The target is an ATPase AAA-type core domain-containing protein from Pseudomonadota, possibly a single domain of it.

Target sequence: MSAIIYGPQGCGKTRNAEKLAKHLGLSNIIDDWMPDQELPEGTLALTSVPGIKGALDFCEVFEEVFNL

Starting antibody Fv, numbered sequentially along each chain: VH: QVQLVQSGAEVKKPGSSVKVSCKASGGSFSGVFIIWVRQAPGQGLEWMGRIDPNLDITNYAQKFQGRVTITADKSTTTAYMELSSLRSEDTAVYYCARYGPGYGAIKQEDWGQGTLVTVSS VL: DIQMTQSPSTLSASVGDRVTITCRASQSIRNRLAWYQQKPGKAPKLLIYKASYLESGVPSRFSGSGSGTEFTLTISSLQPDDFATYYCQQRLKSPYTFGQGTKLEIK

The two are predicted to dock like this:
């Protein structure tokens, strides 16, 4: 399993990446992921590129995981 | 297809405790929350609390704080809810539910069949 | 805690009717509102999340609308399978409280 989280630059996705990866059960993080890059098994990719099919929205994931 | 199977009905005396199990089959505990909801006979739904199994973080409704403990065992994909100091008003059907990952996508929510807990002397 | 109030408490209707159930929150919950259907002896079934998004497998005759403090669930043409009790739930902040329920009965 792998996952992609989208958020605009400066939204806090990098700062929160370790907790989000643990919540998702993922052991590796690729920051500044671009859609032409490989997405290995067990990896959370963080991207500022909008429109990626299947990407999770950072704000929604953050609110749910941090109970905000 | 995920199925949540709960432990069987229980009859308890006031002052005792009950521990209800909720085993997930066909799914994982990663990227999900396990929630507990109860329903007294003829009454509405009452949210009790939840756990994030991977982070081991719980949230409880204030009404149950100090009496409820929610835990999860990722290796068996089983969640537990323990309610102590039981009173007659705790008689209810207790449900678990798995709230799956779907942050902006189509999401799926799975419910257990319910566990009747009867508190009587 | 955020209180959720449904109206009506009981609604009688016939197959083919259009029905509307309302839910009011004691404070703004943005769009963090879910609707559930429950039949006797069964667990609740999620119908609508984020006020207006249909859960997978739910018939298109169900729809939801609203934001802030006022929300509606609409069934455009009642089917026999739709006679049940309906609950709203706020999903903004813990405890994630439910409305008291609306029982939809056959007329």
């Amino acid at each position: 399993m792998s996952a992609i989280i989208y958020g605009p630059q400066g939204c806090g996705k990098t700062r929160n990446a370790e907790k989000l990866a643990k919540h998702l059960g993922l052991s590796n993080i690729i920051d500044d992921w671009m859609p032409d890059q490989e997405l290995p098994e067990g990896t959370l990719a963080l991207t500022s590129v909008p429109g990626i099919k299947g990407a999770l929205d950072f704000c929604e994931v953050f609110e749910e995981v941090f109970n905000l | 297809q995920v199925q949540l199977v709960q432990s069987g009905a229980e009859v308890k005396k006031p002052g005792s405790s009950v521990k209800v199990s909720c085993k997930a089959s066909g799914g994982s505990f990663s990227g999900v929350f396990i929630i507990w909801v109860r329903q007294a006979p003829g009454q509405g739904l009452e949210w009790m609390g939840r756990i994030d199994p991977n982070l081991d973080i719980t949230n409880y409704a204030q009404k149950f704080q100090g009496r409820v403990t929610i835990t999860a065992d990722k290796s068996t994909t089983t969640a537990y809810m323990e309610l102590s100091s039981l009173r007659s008003e705790d008689t209810a059907v207790y449900y678990c539910a798995r709230y799956g990952p779907g942050y902006g996508a189509i999401k799926q929510e799975d419910w257990g069949q319910g566990t009747l807990v009867t508190v009587s002397s | 805690d955020i209180q959720m109030t449904q109206s009506p408490s009981t609604l009688s209707a016939s197959v083919g009717d259009r029905v509307t159930i309302t839910c009011r929150a004691s404070q703004s919950i943005r769009n963090r509102l879910a609707w559930y259907q429950q039949k006797p002896g069964k667990a609740p079934k999620l119908l609508i999340y984020k006020a207006s998004y249909l859960e997978s497998g739910v018939p298109s005759r169900f729809s939801g609308s609203g934001s802030g403090t006022e929300f509606t669930l609409t069934i455009s043409s009642l089917q026999p399978d739709d006679f049940a009790t309906y609950y709203c739930q706020q999903r903004l902040k813990s405890p994630y409280t439910f409305g008291q329920g609306t029982k939809l009965e056959i007329k």

All structures and changes in binding described here come from prediction, not from measurement.

The first design carries VH Ser30Asn/Leu55Ser and VL Leu92Trp, and it scores below the starting antibody. VH Asn30 rests against target Leu24 and Gly25, which serine only grazed, and VL Trp92 gains a backbone hydrogen bond to target Asn67. However, VH Leu55 lay against target Lys19, Lys22 and His23, whereas the small, polar Ser55 hardly reaches Lys22. The lost packing may outweigh both gains. The starting antibody remains the current lead.

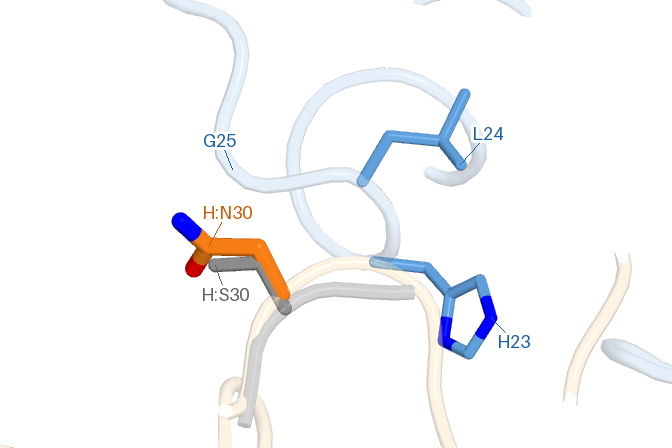
VH Ser30Asn beside target His23, Leu24 and Gly25, with the old side chain gray, the new one orange and target residues blue. The close-ups each come from a single predicted structure, whose polar contacts are dashed; the text goes by what most predictions agree on, which may be fewer bonds.

VH Gly31Tyr/Arg50His/Asp52Gln is expected to reduce affinity greatly. In the current lead, VH Gly31 forms a backbone-to-backbone hydrogen bond with target His23, VH Asp52 also bonds to His23, and VH Arg50 reaches the backbone of target Glu64. The variant cannot be placed with confidence, so its contacts are unknown, but changing three hydrogen-bonding residues at once plausibly upsets their fit.

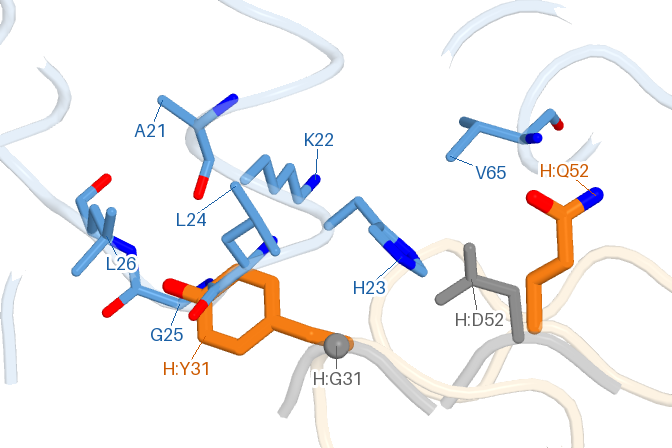
VH Gly31Tyr/Asp52Gln laid onto the earlier pose, near target residues Ala21 to Leu26 and Val65.

With VH Phe33Tyr/Asp52Gly/Tyr103Asp, predicted affinity falls sharply, and no reliable complex emerges. All three original residues touch target His23. VH Tyr103 in CDR-H3 hydrogen-bonds to it while covering target Leu56, Glu60, Val61 and Glu64. Aspartate cannot span that surface and would bring negative charge toward two glutamates, while glycine at VH 52 has no side chain to bond with.

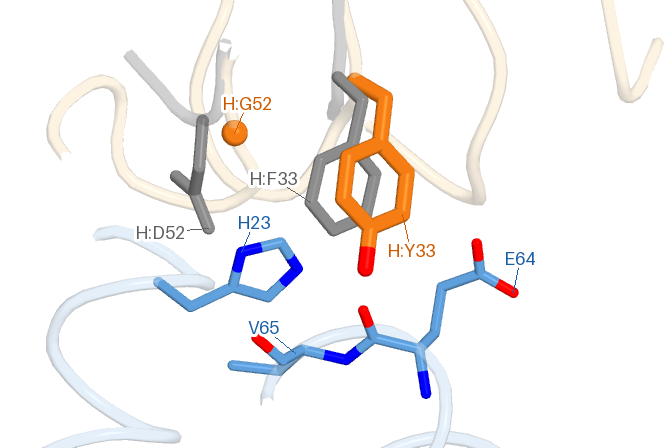
VH Phe33Tyr/Asp52Gly laid onto the earlier pose, with target His23, Glu64 and Val65.

The design VH Phe29Leu/Ser30Phe/Tyr99Glu is less likely to bind, by the model. Neither residue at VH 29 makes a lasting target contact, and VH Phe30 adds packing against target Leu24 and Gly25. The likelier problem is VH 99, where a ring resting on target Glu64 becomes a carboxylate close to it. Like charges would be expected to repel.

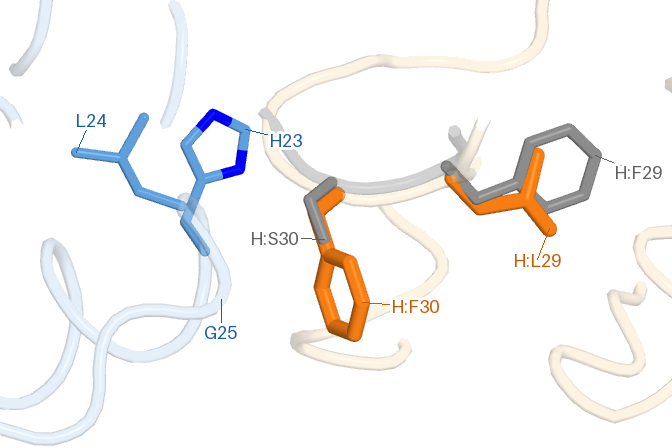
VH Phe29Leu/Ser30Phe near target His23, Leu24 and Gly25.

Combining VH Leu55Tyr/Tyr103Arg with VL Tyr96Phe is predicted to be severely damaging. The model finds no convincing arrangement for the pair. The edits alter two broad packing contacts and remove the hydroxyl that lets VL Tyr96 bond to target Asn67. Arginine might seem suited to the glutamates near VH 103, but it would be a poor substitute for a ring against target Leu56 and Val61.

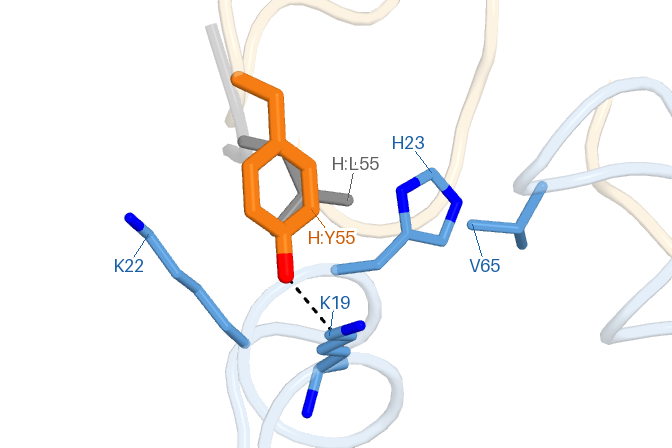
VH Leu55Tyr with target Lys19, Lys22, His23 and Val65.

VH Leu55Ala/Tyr99His with VL Arg30Asn scores far below the current lead, leaving the binding geometry uncertain. Alanine shortens the side chain that lay along target Lys19, Lys22 and His23, and histidine offers a smaller ring to target Glu64. Neutral asparagine cannot keep the salt bridge from VL Arg30 to target Glu63. Any of these changes could contribute.

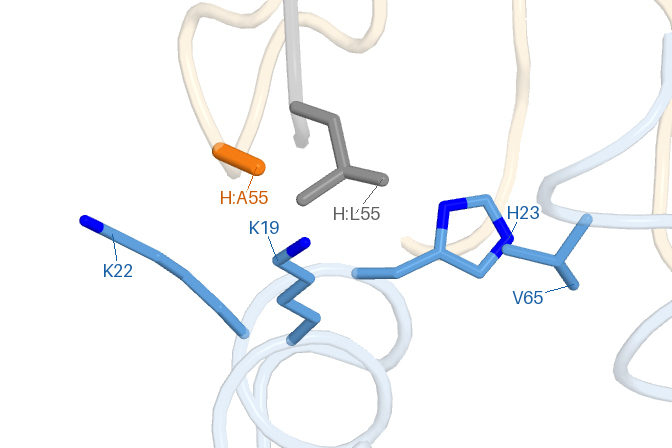
VH Leu55Ala alongside target Lys19, Lys22, His23 and Val65.

For VH Arg50Lys/Asp52His/Leu55Ile, predicted affinity drops steeply. All three edits lie in CDR-H2, and no dependable model of the complex results. Lysine preserves the charge at VH 50, but histidine replaces the carboxylate that bonded to target His23. Isoleucine branches nearer the backbone than leucine and may fit differently against the target helix, although the effects cannot be separated.

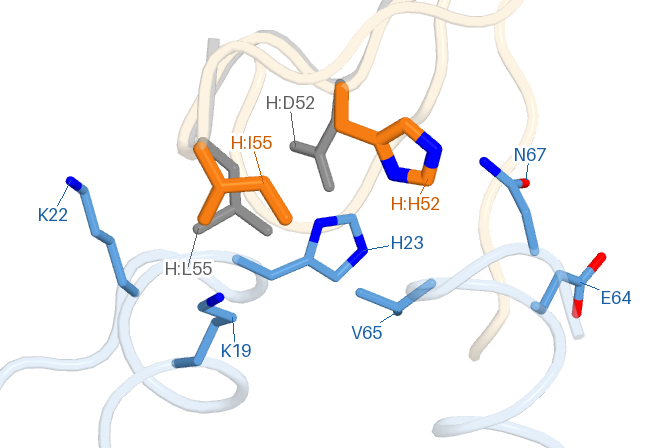
VH Asp52His/Leu55Ile near target Lys19, Lys22, His23, Glu64, Val65 and Asn67.

VH Tyr103Glu with VL Arg32Thr/Tyr96His is expected to reduce affinity. VH Glu103 keeps none of the tyrosine's contacts, VL Thr32 loses the salt bridge to target Glu63, and VL His96 only brushes target Asn67. Elsewhere, VH Asn59 settles against Asn67 and VH Lys107 pairs with target Glu64, but these additions apparently do not make up the loss.

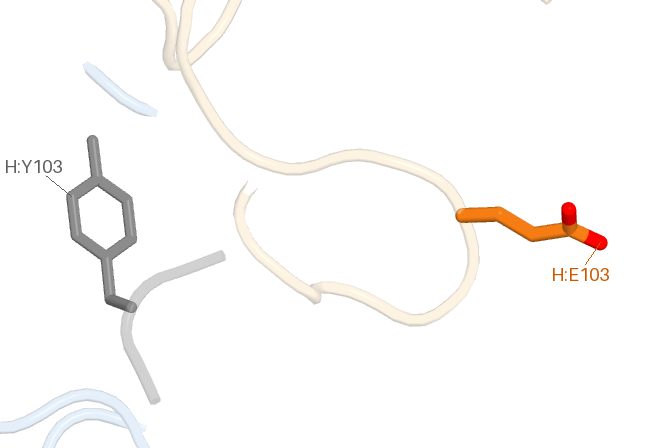
VH Tyr103Glu, with the old binder laid onto the new pose and no target residue close enough to draw.

The model makes VH Asn54Arg/Leu55Ile/Tyr103Ile much less likely to bind and cannot settle on a position for it. In the current lead, VH Asn54 hydrogen-bonds to the backbone of target Lys22 and His23. The much longer arginine may be unable to reproduce that close fit. Isoleucine at VH 103 is hydrophobic but lacks tyrosine's reach and hydroxyl.

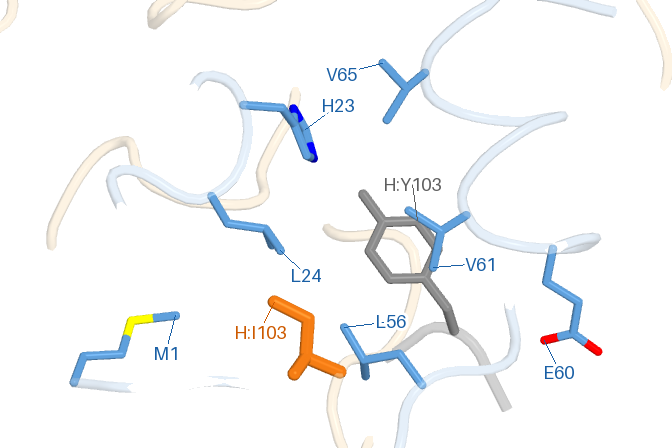
VH Tyr103Ile laid onto the earlier pose, among target Met1, His23, Leu24, Leu56, Glu60, Val61 and Val65.

With VH Ser30Glu/Arg50Glu/Ile57Leu, predicted affinity falls. VH Glu30 skims the target much as serine did, and VH Leu57 loses a marginal contact with target Lys19. The charge reversal at VH 50 removes the hydrogen bond to the backbone of target Glu64, probably because a carboxylate cannot donate one. VH Tyr103 also loses its packing against target Glu60.

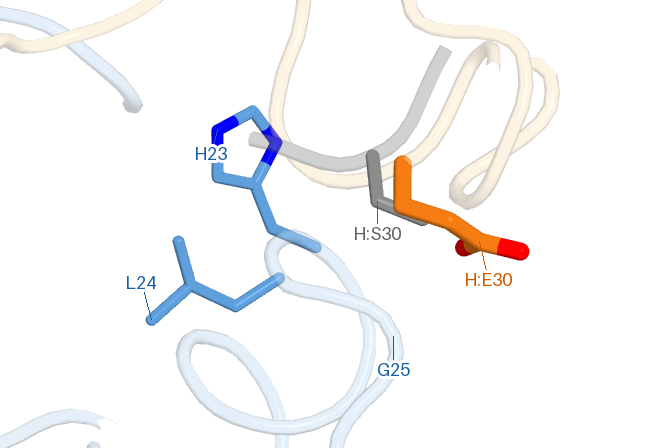
VH Ser30Glu next to target His23, Leu24 and Gly25.

VH Phe33Asn/Leu55His with VL Lys50Tyr is predicted to be highly damaging, and its placement is unresolved. Two nonpolar side chains flanking target His23 become polar, including VH Phe33, which also lay against target Glu64. Tyrosine at VL 50 cannot maintain the salt bridge to target Glu60. Both packing and charge pairing probably suffer.

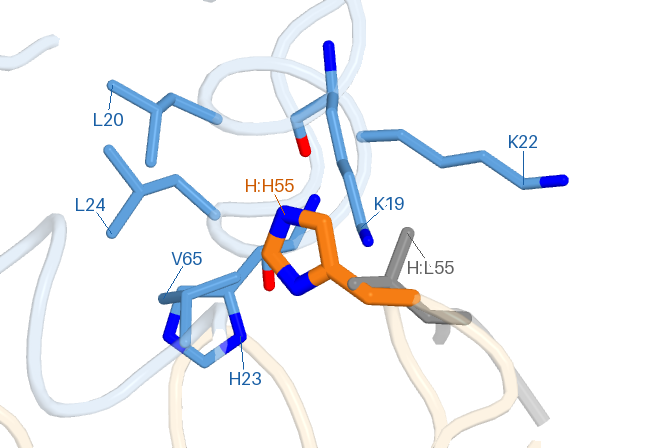
VH Leu55His laid onto the earlier pose, near target Lys19, Leu20, Lys22, His23, Leu24 and Val65.

VH Ser30Lys/Phe33Tyr with VL Arg91Asp scores far below the current lead. With no trustworthy complex, the contacts explain little: VH Ser30 was peripheral and VL Arg91 had no steady target partner. The added hydroxyl at VH 33 might crowd target His23 or Glu64, or the charge reversal might be unfavorable opposite an acidic surface.

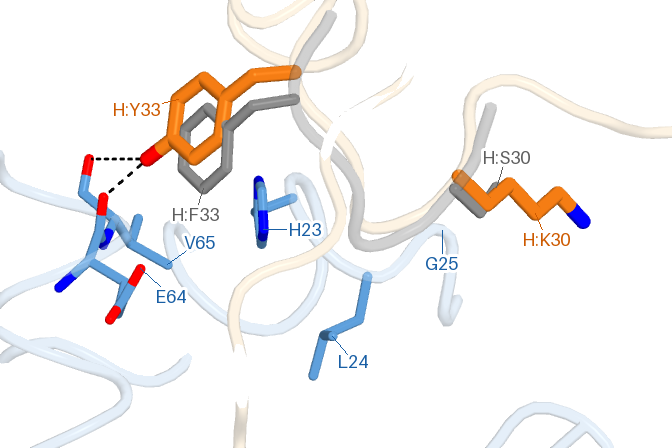
VH Ser30Lys/Phe33Tyr with target His23, Leu24, Gly25, Glu64 and Val65.

VH Gly31His/Asn54Glu with VL Arg30Asn is expected to reduce affinity markedly. The prediction gives no firm binding mode. A side chain at VH 31 may hinder the close backbone approach to target His23, and glutamate lacks the donor amide of VH Asn54. The VL edit again removes a charged partner of target Glu63.

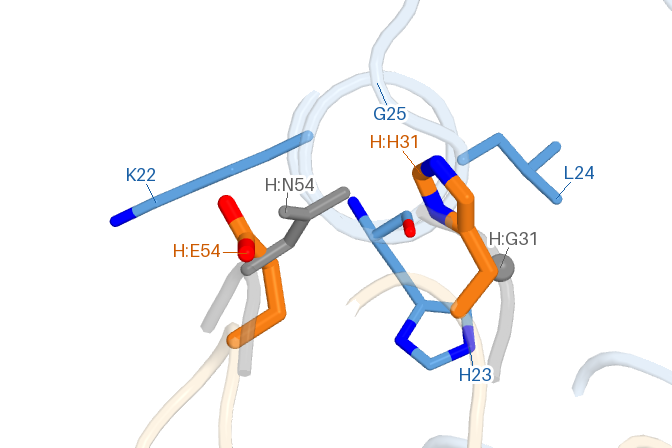
VH Gly31His/Asn54Glu near target Lys22, His23, Leu24 and Gly25.

The design VH Ser30His/Gly31Leu with VL Arg32Glu is less likely to bind, by the model. VH His30 gains a hydrogen bond to the backbone of target Leu24, but VH Leu31 loses the one glycine made to target His23. VL Glu32 gives up the salt bridge to target Glu63. One new bond seems insufficient to replace two established interactions.

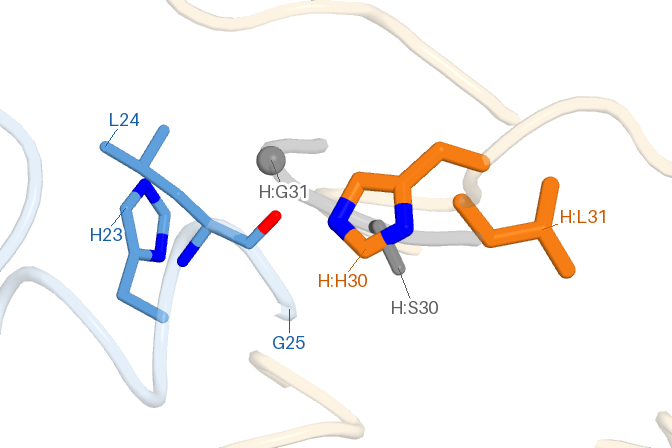
VH Ser30His/Gly31Leu beside target His23, Leu24 and Gly25.

VH Ser30Asn/Arg50Lys with VL Ser94Thr is expected to enhance affinity, and it becomes the current lead. VH Asn30 again packs against target Leu24 and Gly25. VH Lys50 keeps the hydrogen bond to the backbone of target Glu64 and adds one to target Asn67. Meanwhile VL Tyr96 loses its bond to Asn67, and VL Thr94 drops serine's faint contact there. Both VH edits appeared earlier in lower-scoring designs, which suggests that their companion edits were responsible for those losses. No single edit can be credited with this gain.

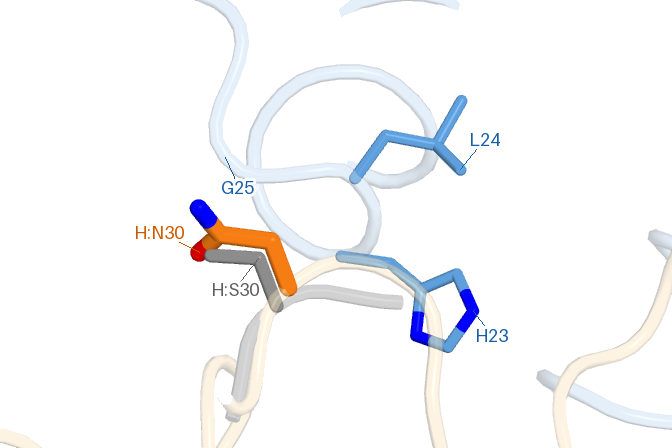
VH Ser30Asn against target His23, Leu24 and Gly25.

When VH Pro101Gly/Ala105Leu and VL Tyr96Phe are added to that design, predicted affinity rises, and these edits are also kept. VH Ala105 made no steady contact, but leucine reaches target Met1, Leu24 and Leu56, a hydrophobic patch suited to it. VH Gly101 lightly touches target Glu64 and may let CDR-H3 adjust. Relative to the preceding lead, VH Tyr103 gains a hydrogen bond to target His23 and packing against target Leu56 and Val61. VL 96 has no steady contact before or after, so its hydroxyl appears dispensable here. The CDR-H3 changes are a plausible source of the gain, though they were not tested alone.

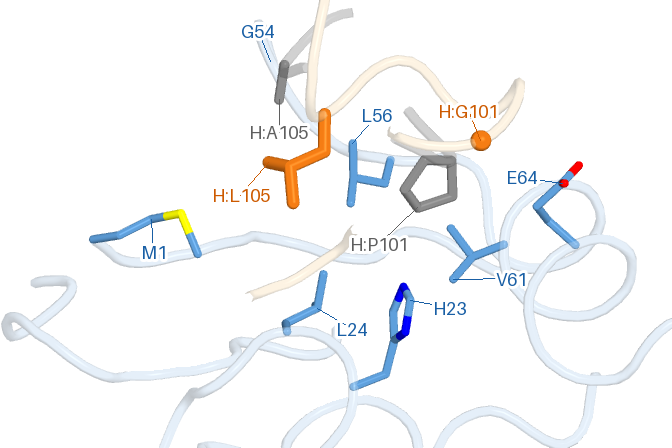
VH Pro101Gly/Ala105Leu with target Met1, His23, Leu24, Gly54, Leu56, Val61 and Glu64.

This design is the best overall, carrying VH Ser30Asn/Arg50Lys/Pro101Gly/Ala105Leu and VL Ser94Thr/Tyr96Phe. It scores far above the starting antibody, with moderate confidence in the predicted interface.

Final sequence: VH: QVQLVQSGAEVKKPGSSVKVSCKASGGSFNGVFIIWVRQAPGQGLEWMGKIDPNLDITNYAQKFQGRVTITADKSTTTAYMELSSLRSEDTAVYYCARYGGGYGLIKQEDWGQGTLVTVSS VL: DIQMTQSPSTLSASVGDRVTITCRASQSIRNRLAWYQQKPGKAPKLLIYKASYLESGVPSRFSGSGSGTEFTLTISSLQPDDFATYYCQQRLKTPFTFGQGTKLEIK

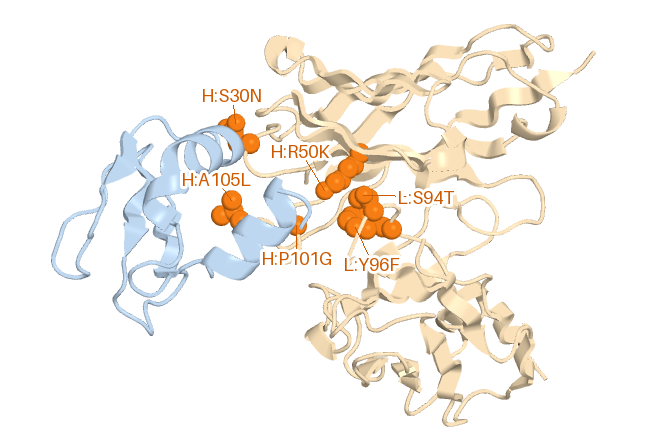
The final complex, with the target pale blue, the binder pale orange and side chains that differ from the start as orange spheres.

The predictions favor a binder that closely surrounds target His23. Glycine at VH 31 and the short polar side chains of VH Asp52 and Asn54 supply hydrogen bonds, while VH Phe33 and Leu55 supply packing. VH Tyr103 does both, linking His23 to the target surface from Leu56 to Glu64, and VH Tyr99 packs against and bonds to Glu64. The target's acidic Glu60, Glu63 and Glu64 suit positive side chains at VL 30, 32 and 50.

Room for change appears around this core, with leucine at VH 105 covering the hydrophobic patch and asparagine at VH 30 meeting target Leu24 and Gly25. Lysine is acceptable at VH 50, although its contacts do not feature in the final interface. The predictions disfavor bulk at VH 31, replacement of the core packing residues, loss of the VL salt bridges, and acidic side chains facing the target's glutamates. Because every design combined several edits, these preferences are inferred from patterns across designs.